# Reading a nanobody interface on a deazaflavin-dependent oxidoreductase

The starting design is a nanobody that rests all three CDR loops on a surface made largely of β-strands. Its target is a deazaflavin-dependent oxidoreductase (nitroreductase family) from Thermosporothrix.

Target sequence: MTLAKQRPRGLTRLLAKLPLLLYRVGLGWLLGKLFVQITHRGRKSGRIRQTVLEVLRYDRRTHEVVVVSGWQGRTDWYRNIQREPALWVTIGRISYRPAQELLSPEETYAVVREVLRRRPREAKALGAVLGIDFTAPDAEAQVTRLFRGVRFWPAYLSRQDDK

Starting design: QVKLEESGGGLVQAGGSLRLSCAASERIPDSKAMAWFRQAPGAEREFVAVINWGVDIPYYADSVKGRFTISRDNAKVTVYLQMNNLKREDTAVYFCAVSKNGGDLQDAEDYLYWGQGTQVTVSS

A model of the two together, with the target as the first chain:
Amino acid sequence: MTLAKQRPRGLTRLLAKLPLLLYRVGLGWLLGKLFVQITHRGRKSGRIRQTVLEVLRYDRRTHEVVVVSGWQGRTDWYRNIQREPALWVTIGRISYRPAQELLSPEETYAVVREVLRRRPREAKALGAVLGIDFTAPDAEAQVTRLFRGVRFWPAYLSRQDDK
Amino acid sequence: QVKLEESGGGLVQAGGSLRLSCAASERIPDSKAMAWFRQAPGAEREFVAVINWGVDIPYYADSVKGRFTISRDNAKVTVYLQMNNLKREDTAVYFCAVSKNGGDLQDAEDYLYWGQGTQVTVSS
């Protein structure tokens, strides 16, 4: 999620307030976490844009990153990479030409759930902030309605890793 | 603070070539992009080309695509702009710049550090 470069709308406004709230409720793991920069081409303008996102899953061996778009997938970066794949990915000191995969709703939920299960108190607090009960029977539907997952990895590894 | 110094400008006849260099005073993080912009007399500063410092992948303004090539040398902390088939409309002061985090790489306002510029003049 990018807090610095996007205008608040609905969920974005909530997320713009989240740094302080998350810290207070013990979800500082989101504040002290790894970030990735995605470089992408604007689907209407053709301009080259860069968006900083929090990483939900990172594989140090392959440099694969998993991120989510909030706002029901309505973010510009998420829409742009569907029109034309991301141009660069930068995480820490590593930059690469990415391969990418839009995650299924099931896989998106699995990633989000995995993050939340590692810190159950933080998950409860986050659920309160977002208005989502992660223990409810419809939790998967609520999560997959709100979030869209994307996996990026170095394109030079895609065929080697699939063996 | 990163200091950027452009060189390689000059006077050249139309159809000719020049190679600009931009040396940085210290290492540039791989997350940053480096770009060339230009400003003709009486005009606003205009995007020319950009390259990611960590992944040698360039992008160009339509007006220079096919004629200009941006490249970088990590060891020398230097970005280059090879300009071929120069035209009178390429006459400008050329600036190199280092991007901020996030934003629009074609927007001069999203660049953090700037060089002083080097003049390129194309005569007919």
């Amino acid at each position: 999620m990018t807090l610095a470069k996007q205008r608040p709308r609905g969920l974005t406004r909530l997320l713009a307030k989240l740094p302080l709230l998350l810290y207070r409720v013990g979800l500082g793991w989101l504040l002290g976490k790894l970030f990735v920069q995605i470089t992408h081409r604007g689907r209407k303008s053709g301009r080259i844009r860069q968006t900083v996102l929090e990483v939900l899953r990172y594989d140090r061996r392959t440099h694969e990153v998993v991120v989510v778009s909030g706002w029901q997938g309505r973010t510009d970066w998420y829409r742009n990479i569907q029109r034309e794949p991301a141009l660069w990915v930068t995480i820490g000191r590593i930059s690469y030409r990415p391969a990418q995969e839009l995650l299924s709703p099931e896989e998106t939920y699995a990633v989000v759930r995995e993050v939340l299960r590692r810190r159950p108190r933080e998950a409860k607090a986050l659920g309160a902030v977002l208005g989502i009960d992660f223990t409810a029977p419809d939790a998967e539907a609520q999560v997959t309605r709100l979030f869209r997952g994307v996996r990026f990895w170095p394109a030079y590894l895609s065929r080697q890793d699939d063996k | 603070q990163v200091k950027l110094e452009e060189s390689g400008g000059g006077l050249v006849q139309a159809g000719g070539s020049l190679r600009l260099s931009c040396a940085a005073s210290e290492r540039i993080p791989d997350s940053k992009a480096m770009a060339w912009f230009r400003q003709a007399p009486g005009a606003e500063r205009e995007f020319v080309a950009v390259i990611n410092w960590g992944v040698d992948i360039p992008y160009y303004a339509d007006s220079v695509k096919g004629r200009f090539t941006i490249s970088r040398d990590n060891a020398k902390v230097t970005v280059y702009l090879q300009m071929n088939n120069l035209k009178r409309e390429d006459t400008a002061v050329y600036f190199c710049a280092v991007s901020k985090n996030g934003g629009d790489l074609q927007d001069a306002e999203d660049y953090l550090y700037w060089g002083q510029g080097t003049q390129v003049t194309v005569s007919s």

All structures and binding outcomes here come from computation, not measurement. Numbering is sequential along each chain, without an antibody scheme.

The binder's Ala33, Asn52, Val55, Ile57, Tyr59 and Leu105 surround target Trp88. CDR3 pairs its backbone with target Ile48 and Gln50, while the binder's Asp104 forms a salt bridge with target Arg47. Each candidate makes substitutions in the incumbent, the best binder so far.

## Candidate 1

Problem: Asn52 and Ile57 touch target Trp88, while Gly103 and Gln106 hydrogen-bond through their backbones to target Gln50 and Arg47, respectively. What does Asn52→Phe + Ile57→Arg + Gly103→Ile + Gln106→Leu do?

Solution: Computed binding drops sharply, and no reliable pose emerges. Branched isoleucine may disturb the backbone pairing, and arginine may repel nearby target Arg97, but neither is tested alone.

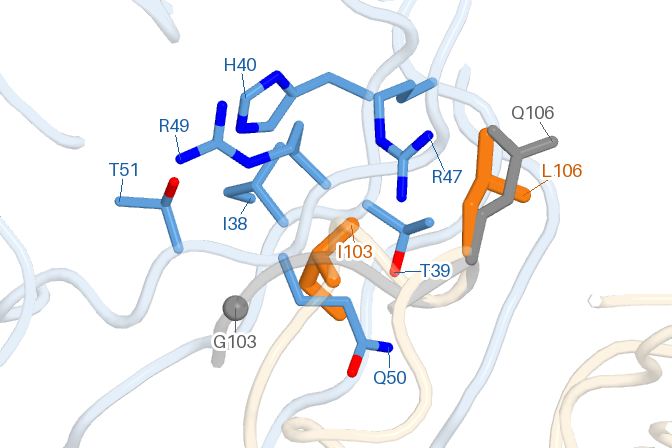
Gly103→Ile + Gln106→Leu on the incumbent's pose, with old side chains gray, new ones orange, and target residues including Arg47 and Gln50 blue. Here and below, any dashes link polar atoms that lie close in one sampled model; the description keeps to bonds found in a majority of the models.

## Candidate 2

Problem: Ala33 and Asn52 both lie against target Trp88. How does Ala33→Trp + Asn52→Ile fare?

Solution: It scores below the incumbent, and its placement is uncertain. There may be too little room for a second indole ring.

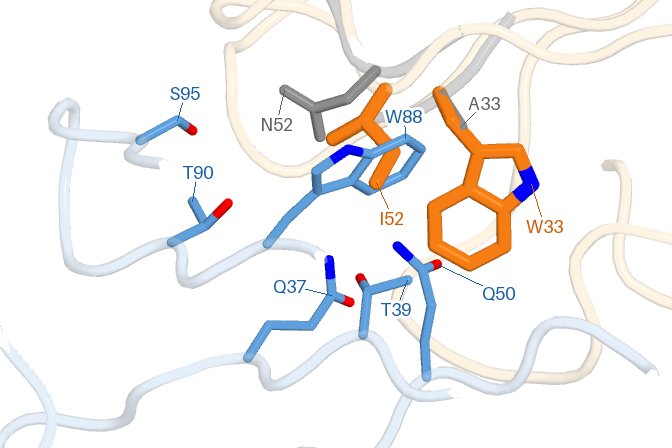
Ala33→Trp + Asn52→Ile, overlaid near target Trp88 and Thr90.

## Candidate 3

Problem: Leu105 pairs backbones with target Ile48 and nestles among target Ile48, Gln50 and Trp88. What follows from Leu105→His?

Solution: The modelled interface deteriorates badly, leaving no dependable pose. A flat, polar ring probably suits this largely greasy niche less well than leucine.

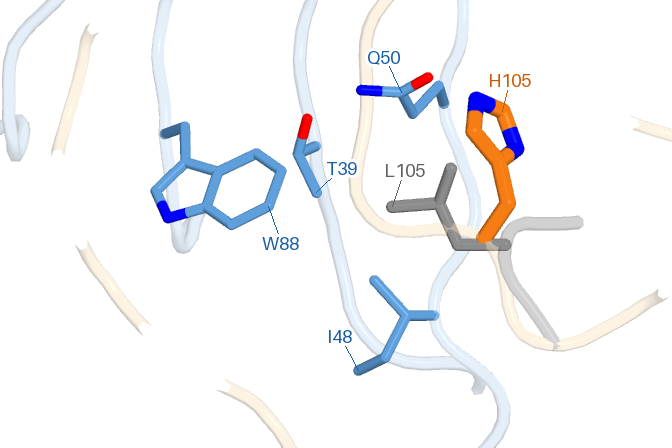
Leu105→His, overlaid among target Ile48, Gln50 and Trp88.

## Candidate 4

Problem: Asp30's backbone bonds to target Ser95, which Gly54 grazes; Lys32 and Ala108 make no lasting contact. What about Asp30→Ser + Lys32→Thr + Gly54→Glu + Ala108→Pro?

Solution: The modelled interaction gets stronger, and all four substitutions carry forward. Ser30 adds hydrogen bonds to the backbone of target Gly92 and Arg93, and Glu54 leans on target Ser95. A small hydroxyl may fit that target loop well, and removing lysine may suit an arginine-rich surface, though the credit cannot be divided.

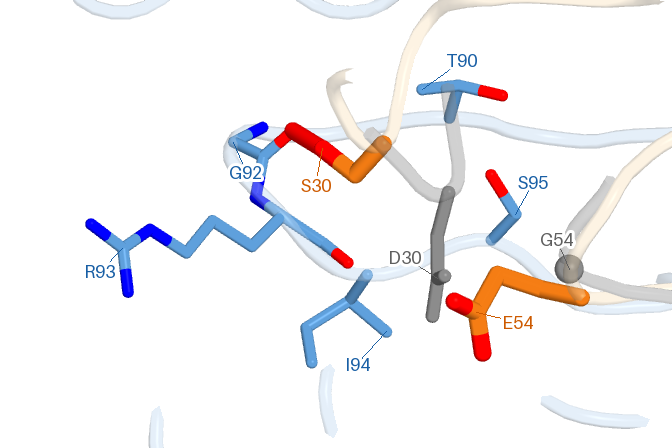
Asp30→Ser + Gly54→Glu near target Gly92, Arg93 and Ser95, with the earlier binder overlaid.

## Candidate 5

Problem: Lys100 sits near the like-charged target Arg24, while Asp104 salt-bridges target Arg47 and touches target Arg49. How does Lys100→Asp + Asp104→Trp compare?

Solution: It is much less likely to bind, by the model, which cannot place it confidently. Losing the salt bridge may outweigh any relief of repulsion.

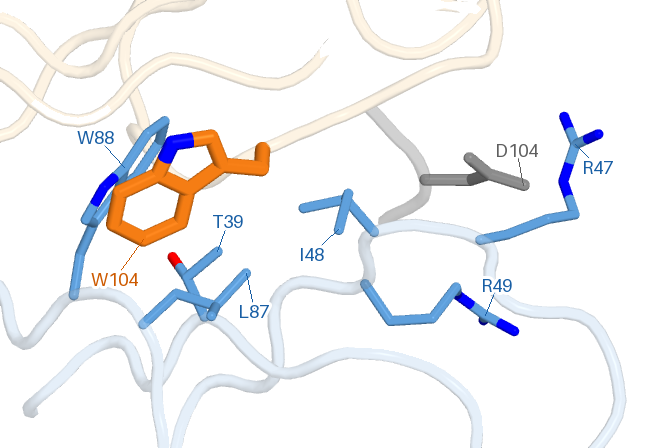
Asp104→Trp, overlaid beside target Arg47 and Arg49.

## Candidate 6

Problem: Gly103 pairs backbones with target Gln50. What is the effect of Gly103→Asp?

Solution: Computed binding goes down. Asp103 keeps the pairing and gains a salt bridge to target Arg24, but Ser30 and Gly102 lose hydrogen bonds. Accommodating a side chain here may cost more than the new charge pair returns.

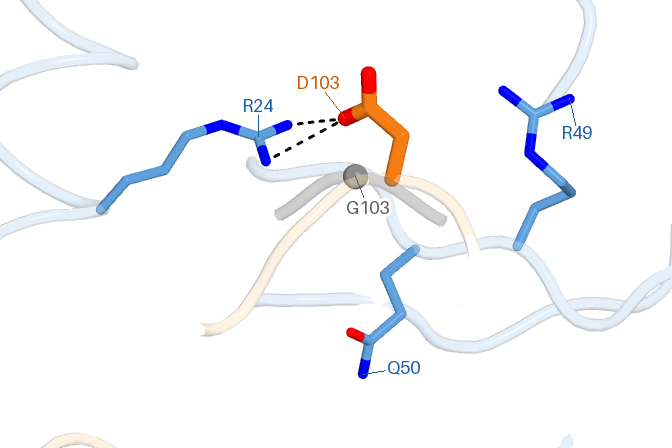
Gly103→Asp with target Arg24, Arg49 and Gln50.

## Candidate 7

Problem: Ser99 brushes target Gln50, and Gly102's backbone bonds to target Gln37. Where does Ser99→Asp + Gly102→Arg land?

Solution: This pair scores below the incumbent. Both new residues hydrogen-bond to target Gln50, and Arg102 meets target Val52, but the binder shifts and Ser30 loses two bonds. The new contacts seem to compromise the wider fit.

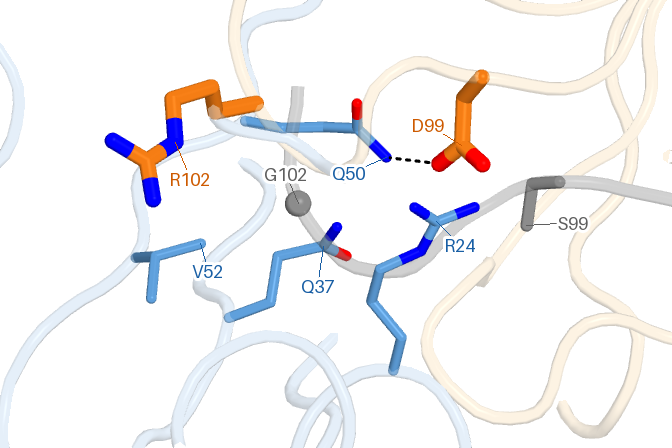
Ser99→Asp + Gly102→Arg with target Gln37, Gln50 and Val52.

## Candidate 8

Problem: Ser31's backbone bonds to target Gln37, Tyr59 rests on target Arg41 and Ile48, and Gly103 and Leu105 pair with the target strand. What does Ser31→Phe + Tyr59→Lys + Gly103→Glu + Leu105→Lys do?

Solution: The modelled interaction becomes far weaker, with no trustworthy pose. Replacing two packing residues with lysines near target arginines is one plausible cause.

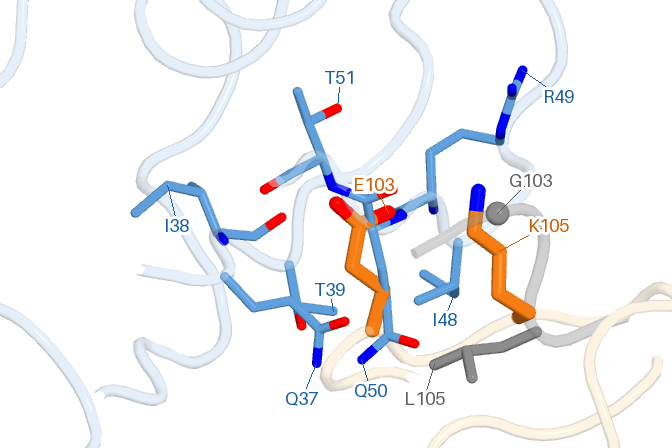
Gly103→Glu + Leu105→Lys, overlaid along target Ile48, Arg49 and Gln50.

## Candidate 9

Problem: Ser30 hydrogen-bonds to target Gly92, Arg93 and Ser95, and the binder's Gly102 to target Gln37. How does Ser30→Met + Gly102→Leu fare?

Solution: The modelled interface deteriorates. Met30 only skims target Ser95, and Leu102 trades its hydrogen bond for contact with target Val52. Added grease apparently fails to replace the polar contacts.

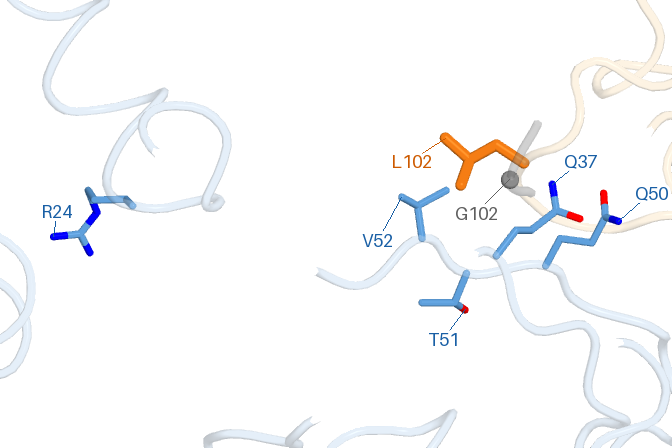
Gly102→Leu with target Gln37, Gln50 and Val52.

## Candidate 10

Problem: Val55 touches target Trp88, Ser95 and Tyr96, while the binder's Pro58 has no regular partner. What comes of Val55→Ile + Pro58→Ala?

Solution: Computed binding goes up, and both are kept. Ile55 stays on target Ser95 and Tyr96, and the binder's Ile57 regains packing against target Trp88, although Ser30 and Ala33 lose contacts. A larger side chain or a freer backbone may help CDR2 settle.

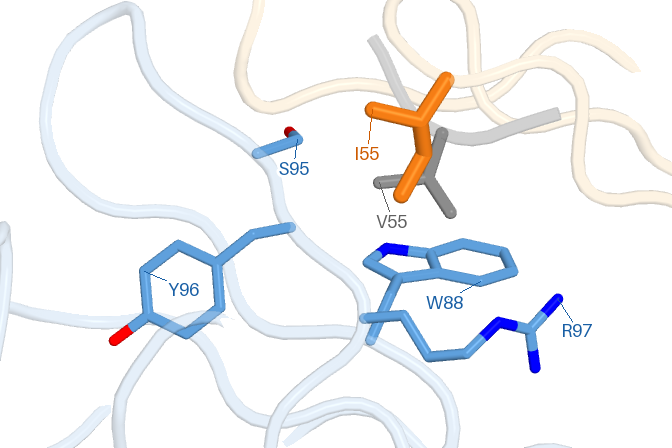
Val55→Ile with target Trp88, Ser95 and Tyr96.

## Candidate 11

Problem: Asn101 lightly contacts target Gln37 and Val52. What does Asn101→Pro change?

Solution: It scores above the incumbent and replaces it. Pro101 itself makes only glancing contacts, but Thr32 now rests on target Gln37 and hydrogen-bonds to target Gln50, and Ser30 takes over Ser31's bond to target Gln37. Proline may hold CDR3 in a shape that helps its neighbours fit.

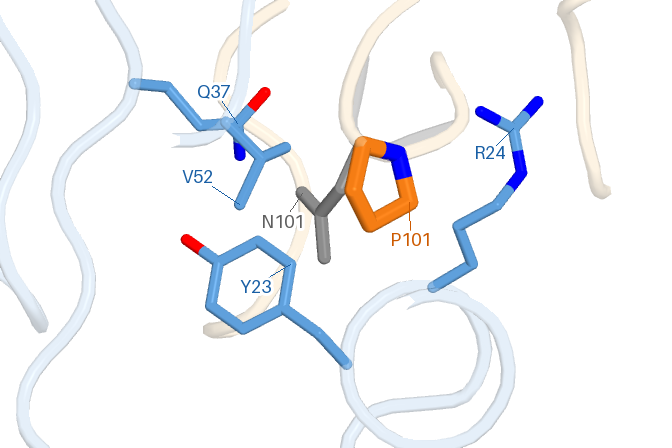
Asn101→Pro with target Tyr23, Arg24, Gln37 and Val52.

## Candidate 12

Problem: Pro29, Pro101 and Asp107 only graze the target, while Leu105 sits against target Ile48, Gln50 and Trp88. What about Pro29→Ala + Pro101→Ala + Leu105→Asn + Asp107→Asn?

Solution: By the model, binding is far less likely, and the pose is unresolved. As with histidine and lysine, a polar residue at 105 is suspect, though removing prolines could also loosen the loops.

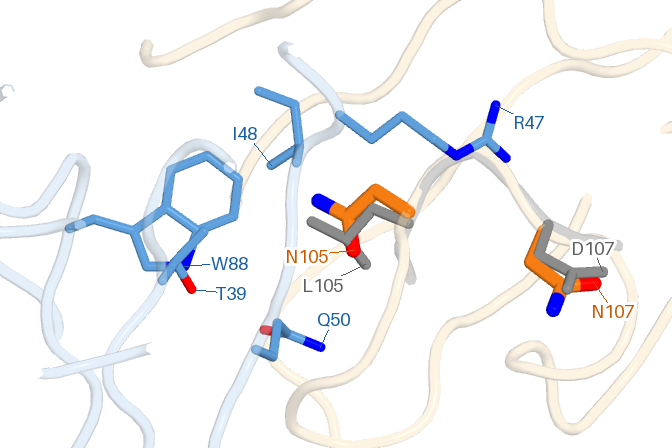
Leu105→Asn + Asp107→Asn, overlaid near target Arg47, Ile48 and Trp88.

## Candidate 13

Problem: Asn52 touches target Trp88 and bonds to target Ser95; Asp104 pairs with target Arg47. How does Asn52→Gly + Asp104→Ser compare?

Solution: It scores far below the incumbent. Both smaller residues scarcely reach the target. Asp107 picks up a salt bridge to target Arg47, apparently too little to compensate.

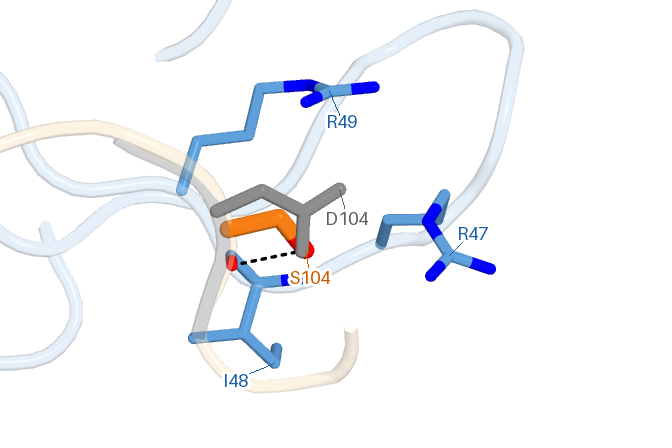
Asp104→Ser with target Arg47, Ile48 and Arg49.

## Candidate 14

Problem: Asp104 lies against target Arg47 in a salt bridge. What happens with Asp104→Gly alone?

Solution: Computed binding falls steeply, and no convincing pose remains. This isolates position 104: its charge pair probably anchors CDR3, consistent with the tryptophan and serine candidates, though glycine may also add flexibility.

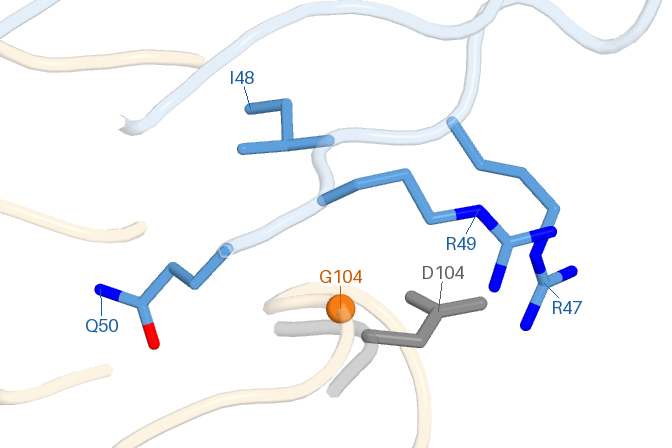
Asp104→Gly, overlaid beside target Arg47 and Arg49.

## Candidate 15

Problem: Ile57 contacts target Trp88 and Arg97, and the backbone of binder Lys100 bonds to target Gln50. What results from Ile57→Val + Lys100→Gly?

Solution: The modelled interaction gets much weaker. Val57 keeps both partners, but Gly100 loses the hydrogen bond, and Thr32 loses packing against target Gln37 and Gln50. Glycine may slacken CDR3, although valine's share is unknown.

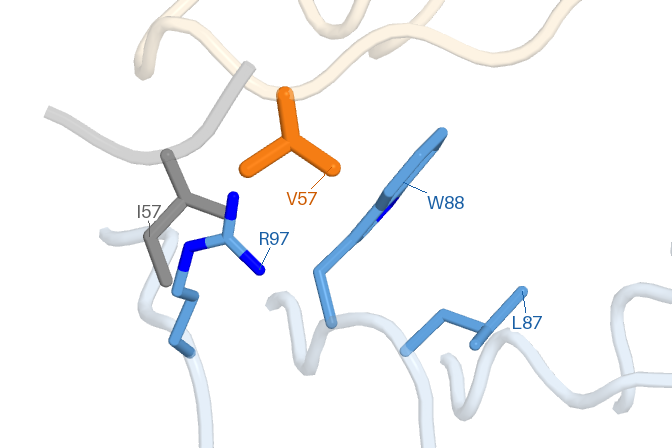
Ile57→Val with target Leu87, Trp88 and Arg97.

## What this target wants

Candidate 11 is the best design overall and is predicted to bind far better than the start. It carries Asp30→Ser + Lys32→Thr + Gly54→Glu + Val55→Ile + Pro58→Ala + Asn101→Pro + Ala108→Pro, and its interface is modelled with confidence.

Final design: QVKLEESGGGLVQAGGSLRLSCAASERIPSSTAMAWFRQAPGAEREFVAVINWEIDIAYYADSVKGRFTISRDNAKVTVYLQMNNLKREDTAVYFCAVSKPGGDLQDPEDYLYWGQGTQVTVSS

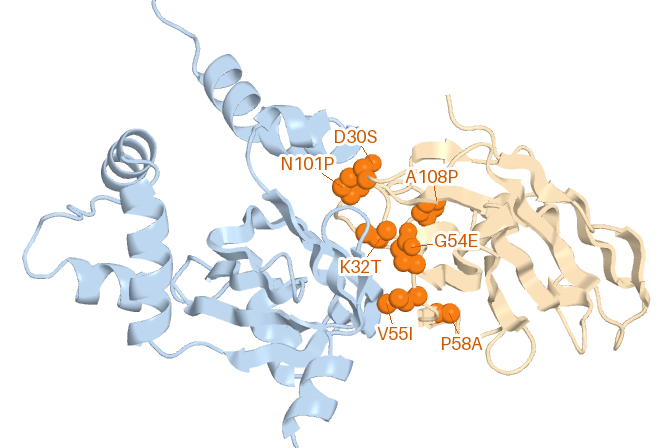
The final complex, with the target pale blue, the binder pale orange and substituted side chains as orange spheres.

The predictions favor a CDR3 whose backbone pairs with target Ile48 and Gln50. Single substitutions most clearly support an acidic Asp104 facing target Arg47 and an aliphatic Leu105 beside target Trp88. They also support proline at 101 and glycine at 103.

With less direct evidence, the predictions favor small polar side chains at binder positions 30 and 32, near target Gln37. In CDR2 they favor hydrophobic Ile55, Ile57 and Tyr59 across the patch around target Trp88, with polar Asn52 and Glu54 beside target Ser95.

They disfavor polar replacements for Leu105, loss of the acid at 104 and, more tentatively, bulk at 33, 102 or 103 and glycine at 100. A new salt bridge or hydrogen bond is no guarantee of better predicted binding when the surrounding fit suffers.